User: My target is a surface-adhesin protein E-like domain-containing protein from Acinetobacter, and my binder is a nanobody.

Target: MSRVFLALILCSVCSVQASEWEYLGETNEFKYELDKQAIRKVATGYSTVGNNVTQFWVKKVVINDLSKDGLGIGDHTKTLLHINCNADLLGFKTEIKYKGTRVIDSYTAPYVKMEPIVPDTIGSSLAKVICN

Starting nanobody: QVQLQESGGGLVQPGGSLRLSCAASGRTSGILAMSWFRQAPGKEREFVAVAQVIRGRTFYADSVQGRFTVSRDDAKNTVYLQMNSLKPEDTAVYYCAIGLDDDDSEEFEYWGQGTQVTVSS

Co-folded model of the target and the binder:
Amino acid sequence: MSRVFLALILCSVCSVQASEWEYLGETNEFKYELDKQAIRKVATGYSTVGNNVTQFWVKKVVINDLSKDGLGIGDHTKTLLHINCNADLLGFKTEIKYKGTRVIDSYTAPYVKMEPIVPDTIGSSLAKVICN
Amino acid sequence: QVQLQESGGGLVQPGGSLRLSCAASGRTSGILAMSWFRQAPGKEREFVAVAQVIRGRTFYADSVQGRFTVSRDDAKNTVYLQMNSLKPEDTAVYYCAIGLDDDDSEEFEYWGQGTQVTVSS
Repeated sequence: MSRVFLALILCSVCSVQASEWEYLGETNEFKYELDKQAIRKVATGYSTVGNNVTQFWVKKVVINDLSKDGLGIGDHTKTLLHINCNADLLGFKTEIKYKGTRVIDSYTAPYVKMEPIVPDTIGSSLAKVICN
Repeated sequence: QVQLQESGGGLVQPGGSLRLSCAASGRTSGILAMSWFRQAPGKEREFVAVAQVIRGRTFYADSVQGRFTVSRDDAKNTVYLQMNSLKPEDTAVYYCAIGLDDDDSEEFEYWGQGTQVTVSS
């Protein structure tokens, strides 16, 4: 048995994808994608025992217009969100801004403020995918 | 995975000072924020301070503004909390937390085990 064959097996196991972006939808200005590999149930520091909050990343890609933060077509942000599927609440935790592959800014909120999901919005579409 | 180790807690008189440290080890690439939280007996855990890694911004809870200072040593992956003018109301277990990008991490937030701070005469 060749050493190359054993190395390929180990590399396949070690090469589990860290992220896998799936199309969610778009507006006139942005394309939205979800990292299906990064959906996690978490306990938040702000919720009581027994709350099931789901954490996930959304990527927002500029497709038709320049954003105000110096982002152009093809640049993006990633947003870490918390959702409570039972209560229809959505909260913001972290936003990362990318110019190409370079991080140019990030912000992590001091606390996750959970707010009601408005029907027929991007938030309700996220709930349909995450909470299904 | 990341391990967080807090240190520097203890007993101090009102008006005194303490400096907490939290060292991150393991897979520390992509740290975006390093934070302090606290939990007093019978109360919910509350935010104290955060140091944002990109652009270096800091934010504080109103109750500690002007008395506490958060800072970082990037070379050591360490966040500090300088606590001055301590009050009995600052008595709590203090927790370090970090937030990561989703690049190659299995988890995106890690918490320390906490260090006790007691302000009492």

What is the site like?

Advisor: It consists mostly of strands, with adjoining loops, and mixes aromatic, aliphatic and charged side chains. All structures and outcomes here are computational predictions from a model of the interface, not measurements. Numbering is sequential along each chain, without an antibody scheme.

User: Each step builds on the parent, the best design so far. What about alanine 97 to methionine, serine 105 to isoleucine and glutamate 107 to glutamine?

Advisor: None of these CDR3 residues touches the target consistently in the parent. The variant is less likely to bind, by the model. It has no reliable placement, so contacts do not explain the loss.

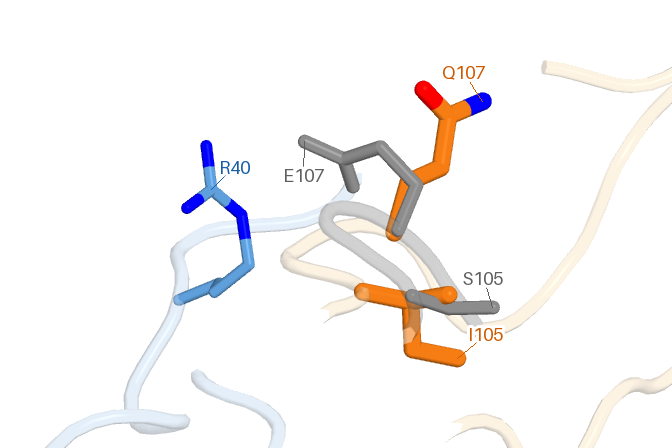
Serine 105 to isoleucine and glutamate 107 to glutamine near target Arg40, with old side chains gray, new ones orange and target residues blue. Throughout, dashed lines are the polar contacts of just the one model drawn; the text goes by what most predictions agree on, which may be fewer bonds.

User: And glutamine 52 to threonine with aspartate 103 to tyrosine?

Advisor: In CDR2, Gln52 rests against target Tyr107 and hydrogen-bonds to the backbone of target Thr108, while CDR3's Asp103 has no regular partner. The pair is predicted to impair binding severely. The pose is uncertain, but threonine may be too short to reach that backbone.

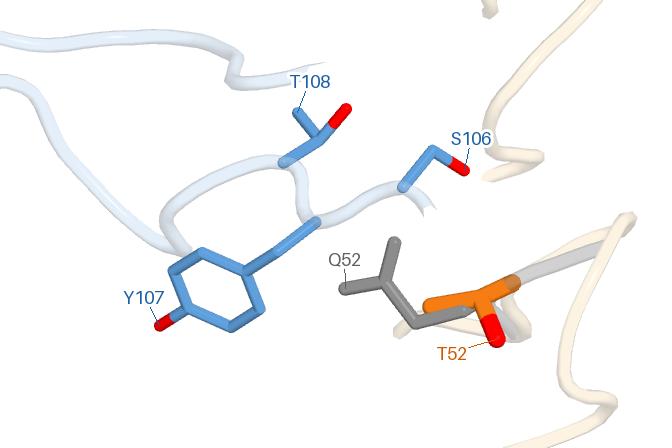
Glutamine 52 to threonine, overlaid on the parent's pose beside target Tyr107 and Thr108.

User: What of leucine 32 to aspartate, aspartate 101 to tyrosine and aspartate 103 to alanine?

Advisor: CDR1's Leu32 and CDR3's Asp101 both contact target Ile96. The latter also forms a salt bridge with target Lys78 and a hydrogen bond with target Tyr98, whereas binder Asp103 is unengaged. This step scores far below the parent and yields no dependable pose. Exchanging leucine for a charge beside a hydrophobic residue could contribute.

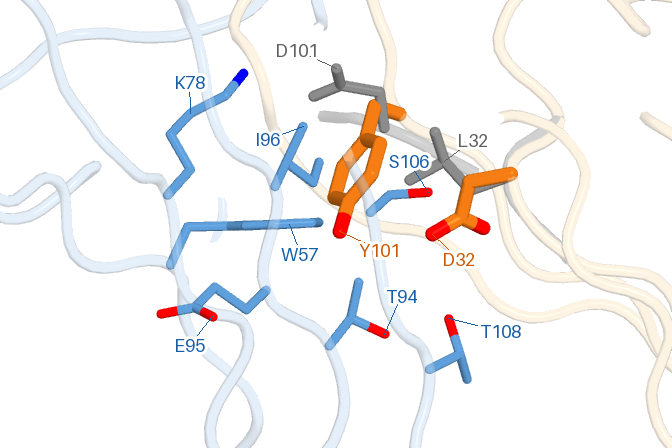
Aspartate 101 to tyrosine and leucine 32 to aspartate, overlaid on the parent's pose near target Lys78 and Ile96.

User: How about arginine 57 to lysine, leucine 100 to tyrosine and aspartate 102 to asparagine?

Advisor: CDR2's Arg57 pairs with target Asp105 and bonds to the backbone of target Ser106. In CDR3, Leu100 grazes target Trp57, and Asp102 lies against it, near the like charge of target Asp35. Predicted binding diminishes sharply, so the starting design remains the parent. No clear pose emerges; perhaps lysine's shorter reach or tyrosine's bulk outweighs any relief of repulsion.

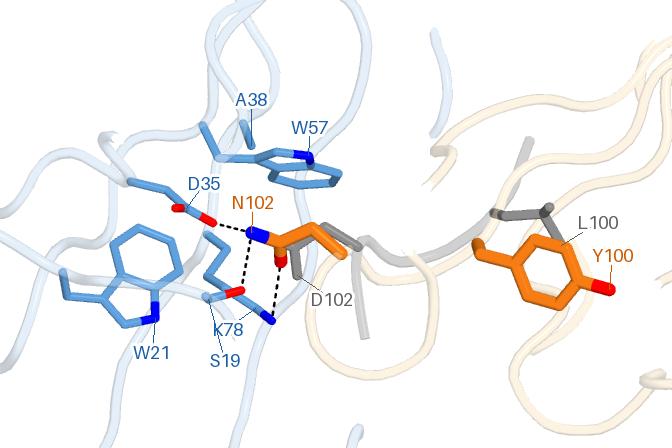
Aspartate 102 to asparagine and leucine 100 to tyrosine near target Asp35 and Trp57.

User: What happens with arginine 55 to asparagine, phenylalanine 59 to isoleucine and glycine 99 to aspartate?

Advisor: In CDR2, Arg55 forms a salt bridge with target Asp105 and Phe59 leans on target Tyr107. CDR3's Gly99 has no stable contact. These replacements are predicted to boost binding greatly and are carried forward.

The nanobody shifts. Its Asp99 hydrogen-bonds to target Thr108, Ile59 meets target Tyr107 and Pro110, and Asn55 only brushes target Asp105 and Ser106. Binder Phe108 gains target Leu80 and Thr94, while the salt bridges to target Asp105 disappear. The new bond and packing plausibly outweigh those bridges, though no single replacement can take the credit.

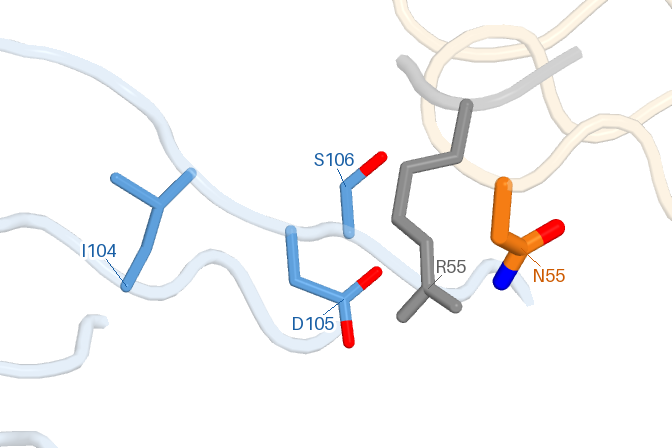
Arginine 55 to asparagine beside target Asp105 and Ser106.

User: And glutamate 106 to threonine, glutamate 107 to glutamine and phenylalanine 108 to threonine?

Advisor: In the parent's CDR3, Glu106 skims target Arg40, Glu107 forms a salt bridge with it, and Phe108 nestles among target Trp57, Leu80, Thr94 and Ile96. The variant scores above the parent and succeeds it.

The pose moves again. Binder Thr106 hydrogen-bonds to target Arg40. Binder Gln107 lies against target Leu80, bonds to target Thr94 and uses its backbone to bond to target Gln55, while binder Thr108 has no lasting contact. Glutamine seems to take over part of phenylalanine's patch, adding hydrogen bonds that suit a partly polar surface.

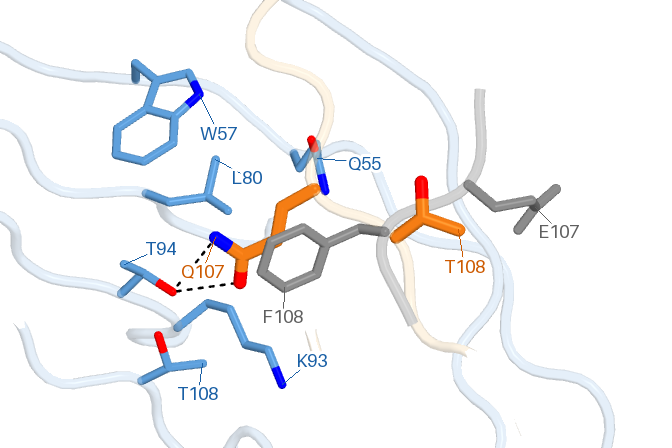
Glutamate 107 to glutamine and phenylalanine 108 to threonine near target Leu80 and Thr94, with the old binder overlaid on the new pose.

User: What about glutamine 52 to asparagine, isoleucine 54 to leucine and glutamine 107 to tyrosine?

Advisor: Binder Gln52 holds target Tyr107 and Thr108, CDR2's Ile54 covers target Val103, Asp105 and Ser106, and binder Gln107 engages target Gln55, Leu80 and Thr94. By the model, binding becomes far less likely. The placement is unresolved, but asparagine may fall short of the target backbone, and tyrosine may crowd glutamine's niche.

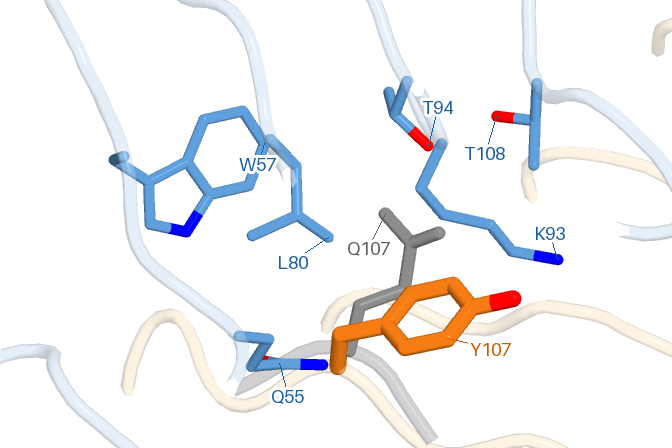
Glutamine 107 to tyrosine, overlaid on the parent's pose near target Gln55, Leu80 and Thr94.

User: And glutamine 52 to leucine with serine 105 to proline?

Advisor: Binder Gln52 bonds to the target backbone, and the backbone of binder Ser105 bonds to target Trp57. The pair is predicted to be very harmful, leaving no trustworthy pose. Leucine's side chain cannot hydrogen-bond and proline constrains the loop, so either might be responsible.

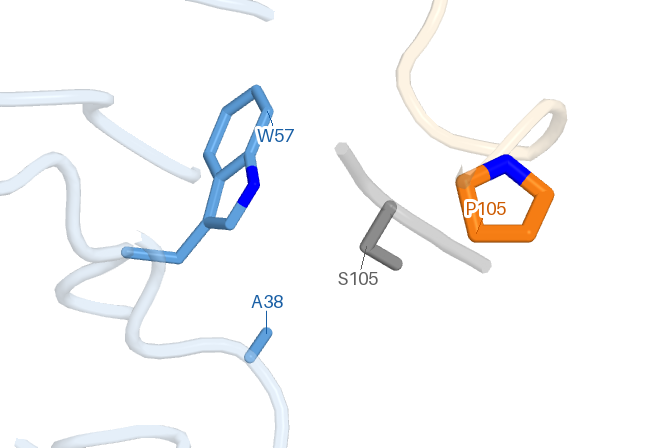
Serine 105 to proline, overlaid on the parent's pose beside target Ala38 and Trp57.

User: How do leucine 32 to tyrosine, arginine 57 to asparagine and glutamate 109 to tyrosine fare?

Advisor: Binder Leu32 now touches the target only lightly, and binder Arg57 is unpaired. CDR3's Glu109 sits against target Thr44 and Tyr46, bonds to the backbone of target Gly45 and pairs with target Lys93. The variant scores far below the parent. Its geometry is uncertain, but losing that well-connected carboxylate is a likely cost.

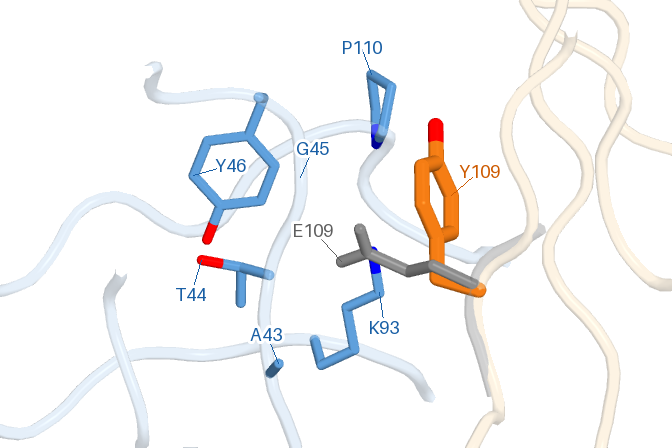
Glutamate 109 to tyrosine, overlaid on the parent's pose near target Gly45, Tyr46 and Lys93.

User: What of glutamine 107 to glutamate, threonine 108 to phenylalanine and glutamate 109 to aspartate?

Advisor: Binder Gln107 adjoins target Leu80, binder Thr108 is free, and binder Glu109 links target Gly45 and Lys93. This step is predicted to diminish binding greatly, and no convincing pose results. A charge may be unwelcome beside the leucine, and aspartate may be too short to keep both links.

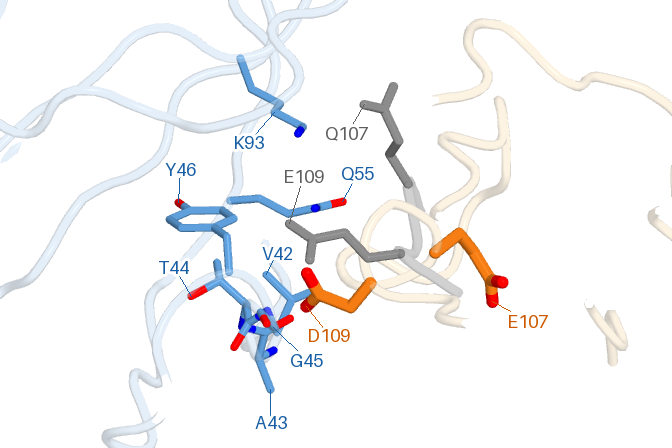
Glutamate 109 to aspartate and glutamine 107 to glutamate, overlaid on the parent's pose near target Gly45, Gln55 and Lys93.

User: And isoleucine 59 to phenylalanine, threonine 106 to tyrosine and glutamine 107 to glutamate?

Advisor: The old residues contact target Tyr107, Arg40 and the Leu80 patch, respectively. The variant is much less likely to bind, by the model.

Binder Phe59 keeps target Tyr107, Tyr106 reaches target Gln17, and Glu107 pairs with target Arg40. The nanobody shifts, regaining contacts with target Ile96 and Lys78 but losing packing on target Pro110 and the bond to target Trp57. The new charge may draw CDR3 out of its more favorable arrangement.

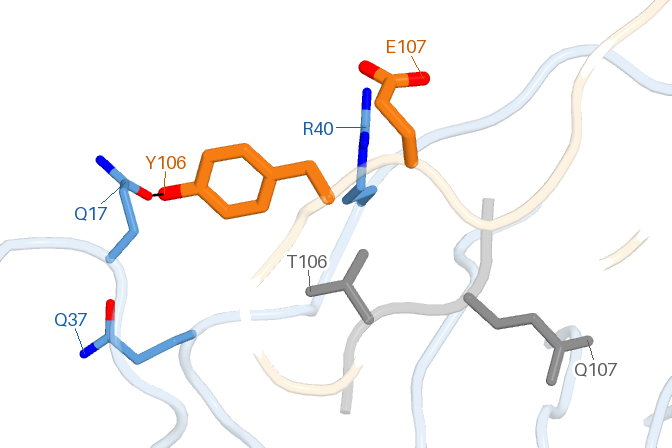
Glutamine 107 to glutamate and threonine 106 to tyrosine near target Gln17 and Arg40, with the old binder overlaid on the new pose.

User: What about alanine 33 to tryptophan with serine 105 to leucine?

Advisor: CDR1's Ala33 abuts target Thr108, and binder Ser105 bonds through its backbone to target Trp57. The replacements are predicted to impair binding heavily. With no reliable pose, crowding by the larger side chains is only a reasonable guess.

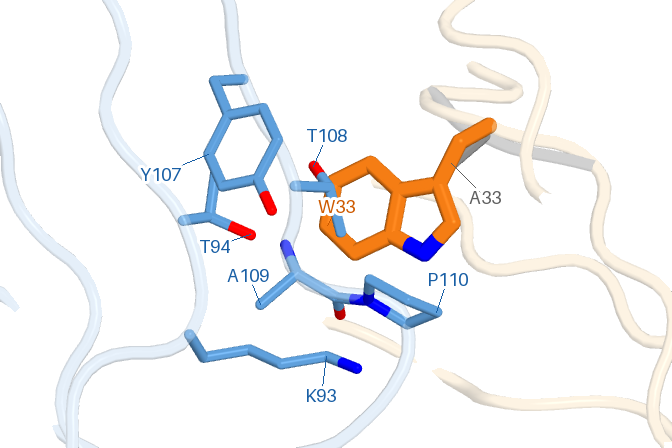
Alanine 33 to tryptophan, overlaid on the parent's pose near target Thr108 and Pro110.

User: And glutamine 52 to leucine, isoleucine 59 to phenylalanine and glutamine 107 to glutamate?

Advisor: Binder Gln52 and Ile59 share target Tyr107, while binder Gln107 bonds to target Gln55 and Thr94. The combination scores far below the parent. It cannot be placed with confidence, possibly because it disturbs hydrogen bonds from both CDR2 and CDR3.

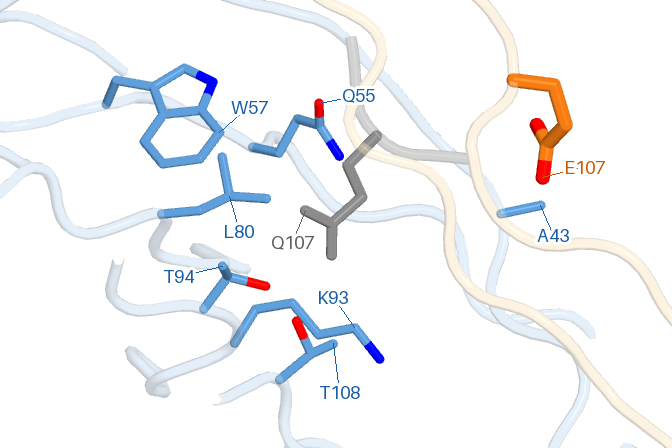
Glutamine 107 to glutamate, overlaid on the parent's pose near target Gln55, Leu80 and Thr94.

User: How about isoleucine 59 to phenylalanine, aspartate 102 to glutamate and glutamine 107 to glutamate?

Advisor: Binder Ile59 touches target Tyr107, binder Asp102 now lacks a regular partner, and binder Gln107 occupies the target's Leu80 patch. The step is predicted to be strongly harmful.

Binder Glu102 bonds to target Ser19 and meets target Trp57, but presses against negatively charged target Asp35. Binder Glu107 again pairs with target Arg40 in a shifted pose that loses packing on target Pro110. That recurrence suggests the shared replacements at binder positions 59 and 107 matter, with repulsion perhaps adding to the cost.

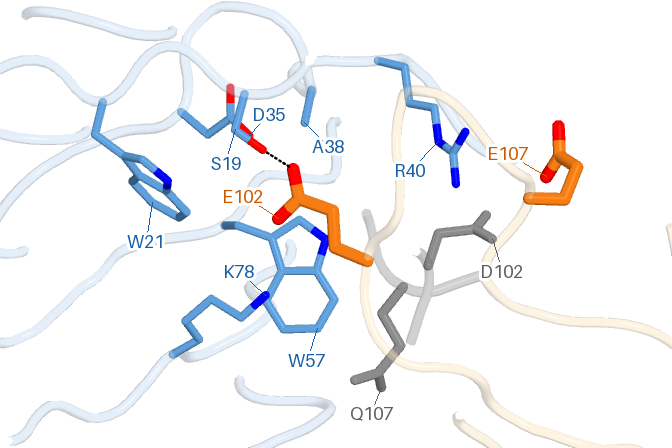
Aspartate 102 to glutamate and glutamine 107 to glutamate near target Asp35 and Arg40, with the old binder overlaid on the new pose.

User: What happens with alanine 97 to methionine and aspartate 101 to leucine?

Advisor: Binder Ala97 has no consistent contact, and binder Asp101 just grazes target Trp57 and Ile96. The pair is predicted to improve binding and is kept.

Binder Met97 reaches target Pro110 and Leu101 settles against target Trp57, probably burying more hydrophobic surface. The same methionine appears in the unfavorable first step, so its companions or the parent's pose apparently matter.

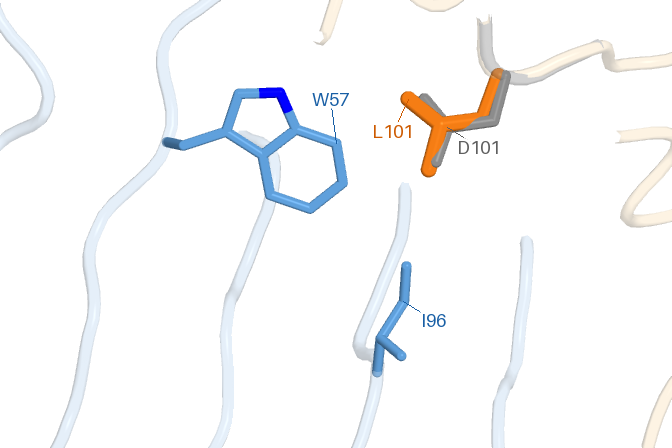
Aspartate 101 to leucine beside target Trp57 and Ile96.

User: Which design is best overall?

Advisor: That one, which scores far above the start and has a confidently predicted interface. It carries Asn55, Ile59, Met97, Asp99, Leu101, Thr106, Gln107 and Thr108 as replacements.

Final nanobody: QVQLQESGGGLVQPGGSLRLSCAASGRTSGILAMSWFRQAPGKEREFVAVAQVINGRTIYADSVQGRFTVSRDDAKNTVYLQMNSLKPEDTAVYYCMIDLLDDDSTQTEYWGQGTQVTVSS

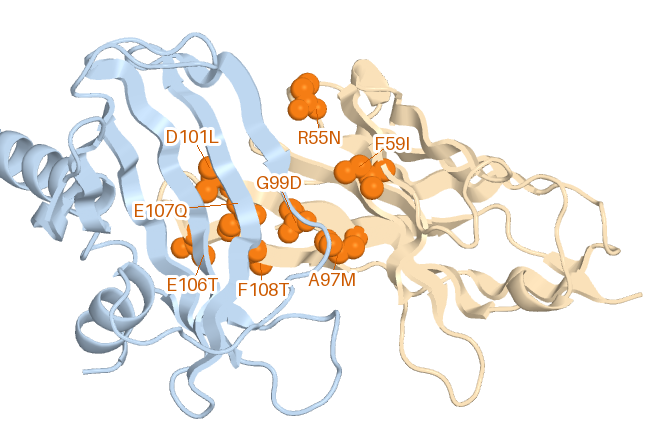
The final complex, with the target pale blue, the binder pale orange and side chains differing from the start as orange spheres.

User: So what does this target want from a binder?

Advisor: The predictions favor hydrophobic cover for its rings: binder Phe37, Phe47, Val50 and Met97 on target Pro110, Ile59 on target Tyr107, and Leu101 on target Trp57. They also favor neutral hydrogen-bonding side chains: binder Gln52 and Asn55 along the target backbone, Thr106 at target Arg40, and Gln107 at target Thr94. Acidic binder residues Asp99 and Glu109 suit target Lys93.

They disfavor variants that replace binder Gln52 or Glu109, put bulky residues at binder positions 33 or 105, put proline at 105, or return 107 to glutamate, even when it gains a salt bridge. Because every step combines replacements, each of these preferences remains an inference.